# Nanobody substitutions against a KTSC domain-containing protein

The target was a KTSC domain-containing protein from Sphingomonadaceae.

Target sequence: MPSSVIRRFDYDERDQRLDIEFVSGNRYSYHQVPARIATALRAATSKGSFFNRRIRDHFAFTRREAD

Starting nanobody, numbered sequentially along its chain: QVQLQESGGGLVQAGGSLRLSCAASGGTLEFYVMAWFRQAPGKAREFAAGIDLDGDKTDYEDSVKGRFTISRDNAKNTMYLQMNSLKPEDTAVYYCAATDPGGYLWDSSNFPPMYWGKGTQVTVSS

Co-folded model of the target and the binder:
Amino acid sequence: MPSSVIRRFDYDERDQRLDIEFVSGNRYSYHQVPARIATALRAATSKGSFFNRRIRDHFAFTRREAD
Amino acid sequence: QVQLQESGGGLVQAGGSLRLSCAASGGTLEFYVMAWFRQAPGKAREFAAGIDLDGDKTDYEDSVKGRFTISRDNAKNTMYLQMNSLKPEDTAVYYCAATDPGGYLWDSSNFPPMYWGKGTQVTVSS
């Protein structure tokens, strides 16, 4: 999966929260994400494929309102 | 904006098969997860099947599992639903839906899809 499906992401290690903005403009916060998952996402050749395999459906999340 | 249009609905006898198509215009489907929902007479619209961005991961409502197969062809900007072993309780208006990959397709009340088709009627006679 090309990185174009994920516009940007950021990881807050203190809160173990992974914030992802998709090219749709919608933003999501994934909770209780171990740091090793965020590190692996950063290193992934296909971040969209990594998201689908390791993050989607694995962590509770909230959808953030678009600006 | 993405616009979705279903086709392939109709009348079929129980035990029969239909293949639904969902064609997109105004944008590409490759950035979206896709799903089929259905609304039977007098009931709420409910999730039937979902498919991820590249088609590797699919999910099905229990009542259709083993009989329905969702697929997508991103090069043709189209999603499909193959429906086999149809039963009268499968009678519904079938809607295609698209959203970003961040949410759950099966939880349309809390995470409504960004785009809906207009629906296609499937009627299964006994």
């Amino acid at each position: 999966m090309p990185s174009s499906v994920i516009r940007r992401f950021d990881y807050d290690e203190r809160d173990q929260r992974l914030d992802i903005e998709f090219v749709s403009g919608n933003r999501y916060s994934y909770h209780q994400v171990p740091a090793r998952i965020a590190t692996a996402l950063r290193a992934a050749t296909s971040k969209g494929s990594f998201f689908n395999r390791r993050i989607r459906d694995h962590f509770a999340f909230t959808r953030r309102e678009a600006d | 904006q993405v616009q979705l249009q279903e086709s392939g609905g109709g009348l079929v006898q129980a035990g029969g098969s239909l293949r639904l198509s969902c064609a997109a215009s105004g944008g590409t489907l490759e950035f979206y997860v896709m799903a089929w929902f259905r609304q039977a007479p007098g009931k709420a619209r409910e999730f039937a099947a979902g498919i991820d961005l590249d088609g590797d991961k699919t999910d099905y409502e229990d009542s259709v599992k083993g009989r329905f197969t969702i697929s997508r062809d991103n090069a043709k900007n189209t999603m499909y639903l193959q429906m086999n072993s149809l039963k009268p309780e499968d009678t519904a208006v079938y809607y295609c839906a698209a959203t970003d990959p961040g949410g759950y397709l099966w939880d349309s009340s809390n995470f409504p899809p960004m785009y809906w088709g207009k629906g296609t009627q499937v009627t299964v006679s006994s």

All structures and binding outcomes below were predictions, with no laboratory measurement behind them.

## Trial 1

F31Y in CDR1 with P101E in CDR3 was strongly disfavored by the calculation. The binder's Phe31 had rested against target Ser4, Val5 and Val23. Pro101 had nestled among target Val5, Phe22 and Phe51, its backbone hydrogen-bonded to Arg56. The variant could not be placed reliably. Burying a carboxylate in that nonpolar pocket was a plausible cause, though the substitutions were not separated.

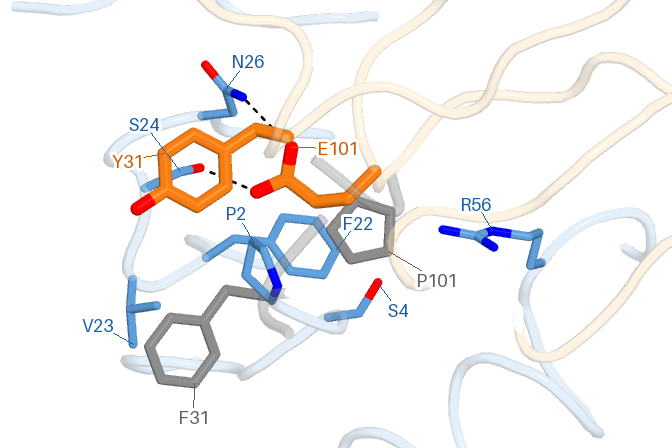
P101E and F31Y near target Ser4, Phe22, Val23 and Arg56, with old side chains gray, new ones orange and target residues blue. Each close-up shows one of several predicted models, with close polar atoms joined by dashes; some don't hold up in repeat predictions, and the text doesn't count them.

## Trial 2

The CDR2 substitution L53E was predicted to bind worse. Leucine had lain against target Met1 and Val5, whereas glutamate gave no dependable binding geometry. These hydrophobic neighbors probably offered little compensation for stripping water from a charged group.

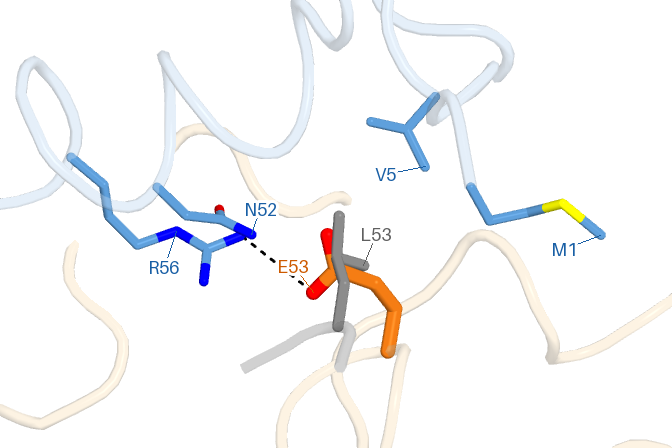
L53E beside target Met1, Val5, Asn52 and Arg56.

## Trial 3

Together, G103V and Y104I in CDR3 were predicted to be deleterious. The binder's Gly103 had only grazed target Tyr28, Arg56 and Phe61, while Tyr104 had leaned on Asp57 and Phe61. The variant's placement was uncertain. Adjacent β-branched residues may have restricted the loop, or the aromatic ring may have been missed.

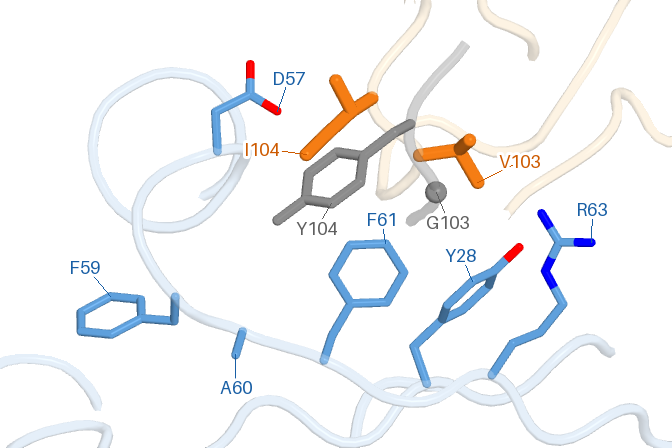
G103V and Y104I near target Tyr28, Asp57 and Phe61.

## Trial 4

P101R with Y104A was predicted to bind far worse, and the starting nanobody remained the working design. No trustworthy complex emerged. Arginine brought bulk and charge to proline's nonpolar pocket near target Arg56, while alanine removed the ring that had met Asp57 and Phe61. Either could have been costly.

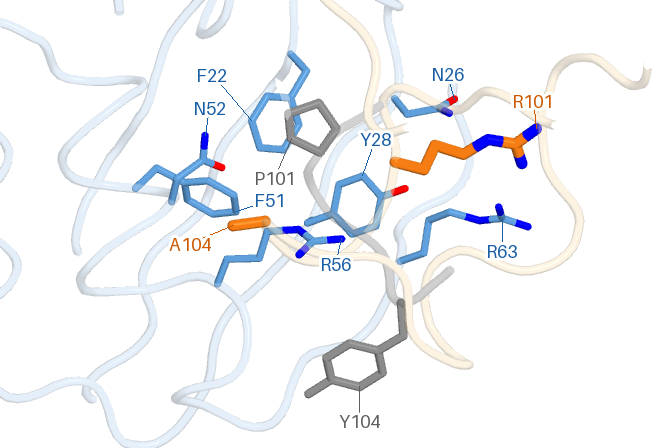
P101R and Y104A laid onto the earlier design's pose, near target Phe22, Phe51 and Arg56.

## Trial 5

F31Y with G102A was favored by the calculation and became the working design. The binder's Tyr31 kept contact with target Val5 and Val23, though not Ser4. Ala102 preserved glycine's backbone hydrogen bond to target Tyr30 and added packing against Tyr28 and Phe61. Its methyl group plausibly filled a gap beside these strand aromatics, although neither substitution was tested alone. Tyrosine's acceptance here also cast suspicion on P101E in trial 1.

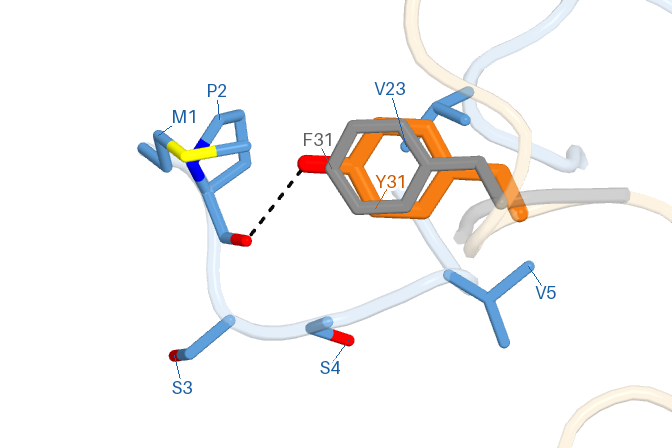
F31Y beside target Pro2, Ser4, Val5 and Val23.

## Trial 6

L53Y was predicted to bind better and was carried forward. In the working design, Leu53 had no longer held a consistent target contact. Tyrosine reached target Val5 and hydrogen-bonded to Asn52, both in helices, suggesting that a ring with a polar tip suited this mixed surface. Elsewhere, the binder's Tyr32 gained contact with target Ser24, while Pro101 lost Phe51.

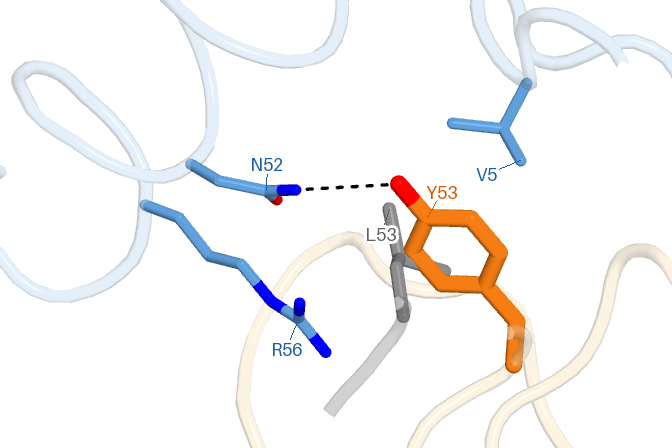
L53Y beside target Val5, Asn52 and Arg56.

## Trial 7

Combining Y104R and M114L in CDR3 was predicted to be neutral, so neither was kept. The binder's Tyr104 had lain against target Arg56 and Asp57; arginine engaged only Asp57, adding a salt bridge and a backbone hydrogen bond. Leu114 retained methionine's contact with target Asn26 and reached Arg63, and Phe111 picked up Thr62. The new salt bridge may merely have offset the lost aromatic packing.

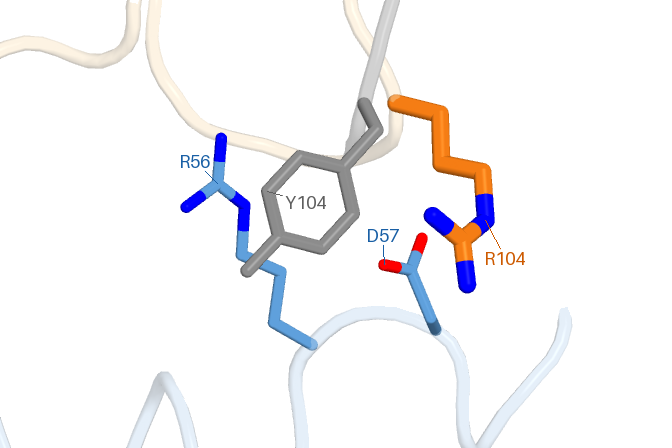
Y104R beside target Arg56 and Asp57.

## Trial 8

Y32F in CDR1 with F111L in CDR3 left predicted binding essentially unchanged and was not adopted. The binder's Phe32 met target Ser24 as tyrosine had, so the hydroxyl appeared dispensable. Leu111 kept the contact with target Phe61 and added Tyr28, suggesting that an aliphatic side chain could also cover this aromatic patch.

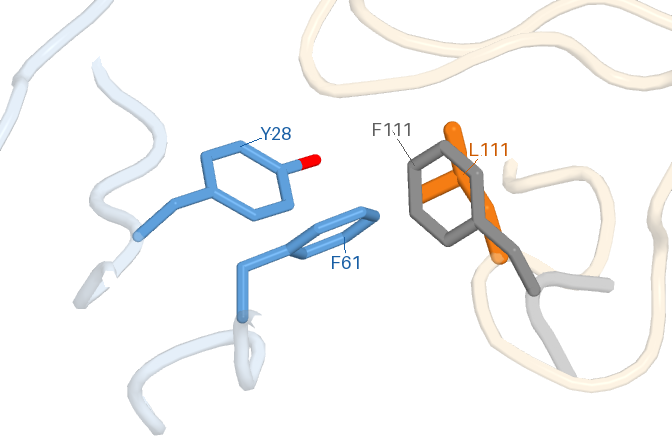
F111L beside target Tyr28 and Phe61.

## Trial 9

The calculation strongly disfavored P101Y with M114F. The binder's Tyr101 retained proline's contacts with target Val5, Phe22 and Arg56 and extended to Phe51 and Asn52. Phe114 added target Arg63 to Asn26, but Tyr53 lost Val5. The longer contact list did not explain the outcome. Crowding or loss of proline's backbone constraint was possible, and Phe114 could not be excluded.

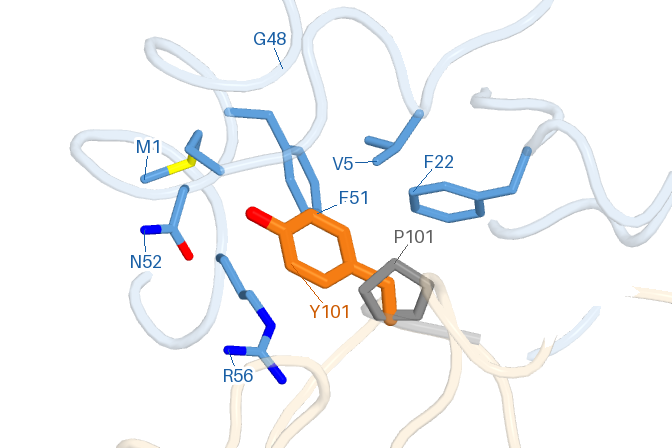
P101Y among target Val5, Phe22, Phe51, Asn52 and Arg56.

## Trial 10

G103N was predicted to make little difference, and glycine was retained. Asparagine exchanged glycine's backbone hydrogen bond to target Arg56 for a hydrogen bond to Tyr28. The binder's Phe111 gained target Arg63, but Ala102 lost its bond to Tyr30 and Tyr104 its packing on Asp57. Gains and losses apparently balanced.

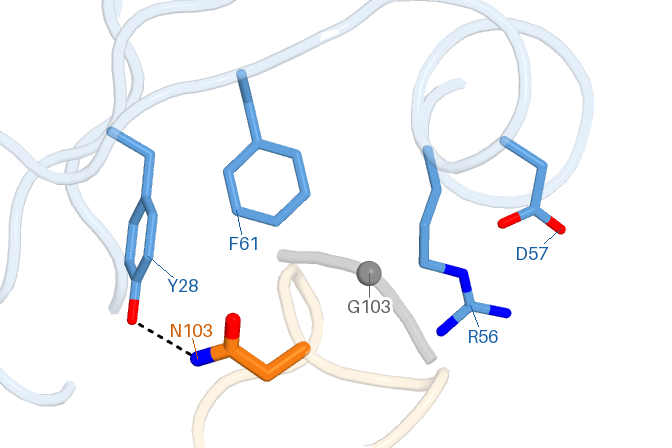
G103N near target Tyr28, Arg56, Asp57 and Phe61.

## Trial 11

The reversion Y53L, paired with M114T, was predicted to be beneficial and gave the new working design. Leu53 touched target Met1, giving up tyrosine's contacts with Val5 and Asn52. Thr114 hydrogen-bonded to target Asn26, where methionine had only packed. The binder's Tyr31 gained target Pro2 and a hydrogen bond to Ser4, and Pro101 reached Met1.

This variant differed from the already surpassed trial 5 design only by M114T, so threonine was beneficial in that background, probably because its hydroxyl suited the asparagine amide. Whether restoring leucine helped remained unknown.

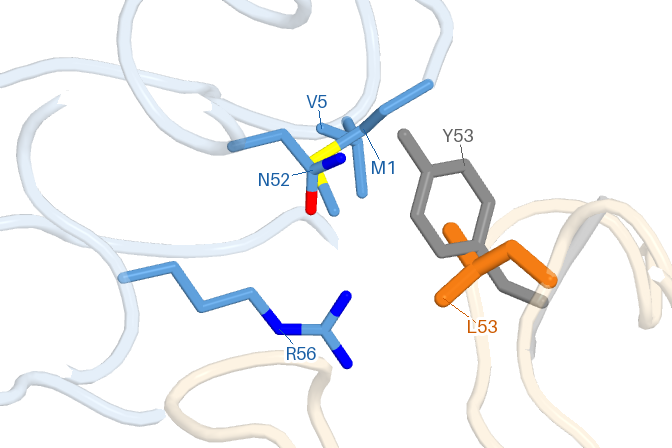
Y53L near target Met1, Val5, Asn52 and Arg56.

## Trial 12

D54Y in CDR2 with G103Q was predicted to be highly deleterious. The binder's Asp54 had made no persistent target contact, while Gly103 had hydrogen-bonded through its backbone to target Arg56. The variant had no reliable docked arrangement. Since asparagine had been tolerated at 103, glutamine's extra length or the new CDR2 ring may have been responsible.

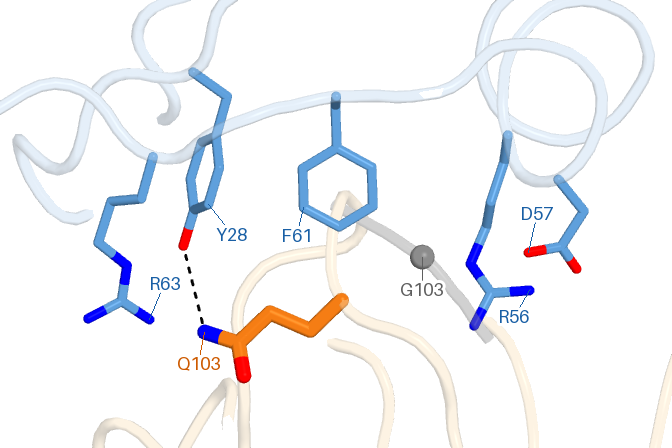
G103Q near target Tyr28, Arg56, Asp57 and Phe61.

## Trial 13

Much worse binding was predicted for V33D in CDR1 with G103R. The binder's Val33 had only brushed target Arg56, the backbone partner of Gly103. The modelled complex was too uncertain to assign new contacts. Arginine might have crowded or repelled Arg56, or aspartate might have unsettled the nanobody's own loops.

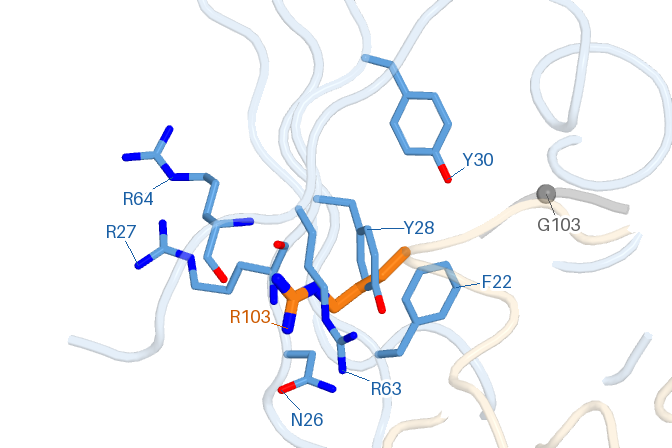
G103R laid onto the earlier design's pose, near target Tyr28, Tyr30 and Arg63.

## Trial 14

D52P in CDR2 was disfavored by the calculation. The binder's Asp52 had formed a salt bridge with target Arg56, whereas proline made no lasting contact. Pro101 and Gly103 also lost their backbone hydrogen bonds to Arg56, and Tyr104 its packing on target Asp57. The aspartate thus seemed to hold the arginine in position for CDR3, although proline could also have distorted CDR2.

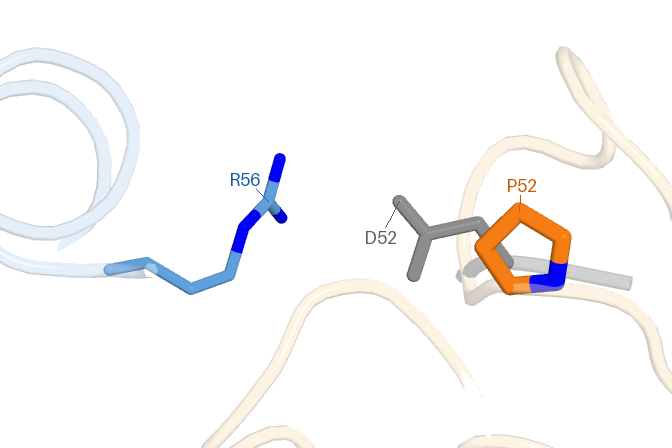
D52P beside target Arg56.

## Trial 15

Y31R with P112E in CDR3 was predicted to bind worse. The binder's Arg31 still touched target Val5 and Val23 but lost Pro2 and Ser4, including the hydrogen bond. Glu112 replaced proline's backbone hydrogen bond to target Arg63 with a salt bridge, while Phe111 lost Phe61. The new charge pair apparently could not repay these losses.

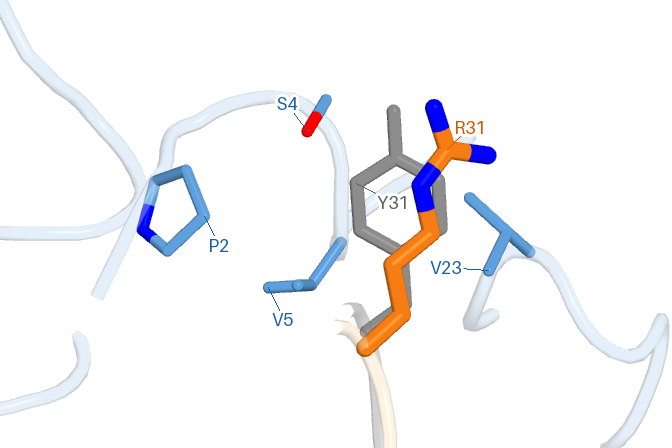
Y31R beside target Pro2, Ser4, Val5 and Val23.

## Trial 16

The pair Y31W and L53R was heavily disfavored by the calculation. The binder's Trp31 kept target Pro2 and Val5 but lost Val23 and Ser4, with its hydrogen bond. Arg53 touched target Met1 as leucine had, yet brought a positive charge near Arg56. Poor fit of the larger ring, charge repulsion, or both may have contributed.

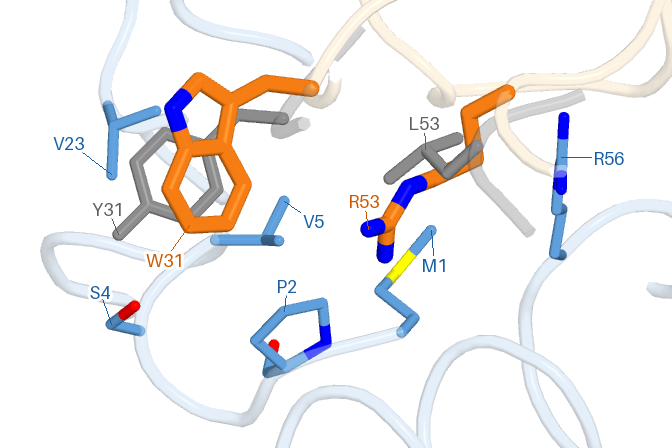
Y31W and L53R near target Met1, Pro2, Ser4, Val5, Val23 and Arg56.

## Trial 17

P112Y was predicted to be neutral and was not kept. Tyrosine preserved the backbone hydrogen bond to target Arg63 and lay against Phe61 and Arg63, and the binder's Pro113 gained a backbone bond to Arg63. However, Ala102 lost target Tyr30 and Phe61, Gly103 lost its bond to Arg56, and the binder's Asp107 approached the like-charged target Asp57. Gains at one end of CDR3 seemed to be paid for at the other.

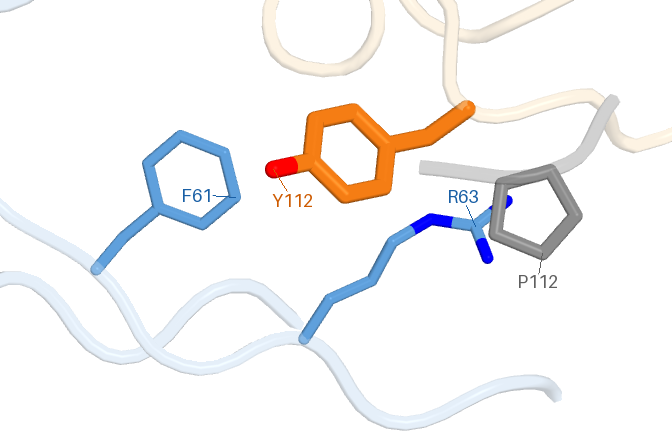
P112Y beside target Phe61 and Arg63.

## What the predictions favored

The best design came from trial 11. It carried F31Y, G102A and M114T and was predicted to bind far better than the starting nanobody, with a confidently modelled interface.

Final sequence: QVQLQESGGGLVQAGGSLRLSCAASGGTLEYYVMAWFRQAPGKAREFAAGIDLDGDKTDYEDSVKGRFTISRDNAKNTMYLQMNSLKPEDTAVYYCAATDPAGYLWDSSNFPPTYWGKGTQVTVSS

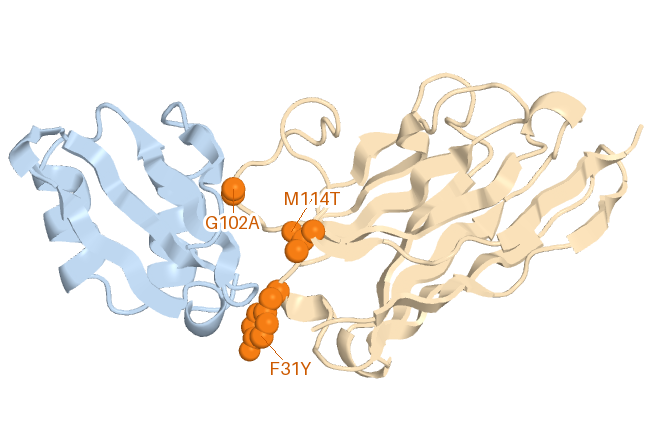
The final complex, with the target pale blue, the binder pale orange and side chains differing from the start as orange spheres.

The predictions favored a compact CDR3 core. The binder's Asp100, never varied, hydrogen-bonded to target Ser24, Asn26 and Tyr28. Pro101 fitted against target Met1, Val5 and Phe22, and the small Ala102 against Phe22, Tyr28 and Phe61. Target Arg56 was held by an acid at binder position 52 and by the backbones of 101 and 103, with Tyr104 alongside.

Around this core, the calculation favored tyrosine at binder position 31 for target Pro2, Ser4, Val5 and Val23, an uncharged leucine or tyrosine at 53, and a small hydrogen-bonding threonine at 114 for target Asn26. Phenylalanine at 32, asparagine at 103, arginine at 104, leucine at 111 and tyrosine at 112 were tolerated without predicted gain.

The changes to avoid were charged or bulky replacements for Pro101, charge at 53, loss of Asp52, arginine or tryptophan at 31, and long or β-branched side chains at 103, though most of this evidence came from paired substitutions. Added contacts brought no predicted benefit when they displaced the CDR3 backbone's hydrogen bonds to target Tyr30 and Arg56.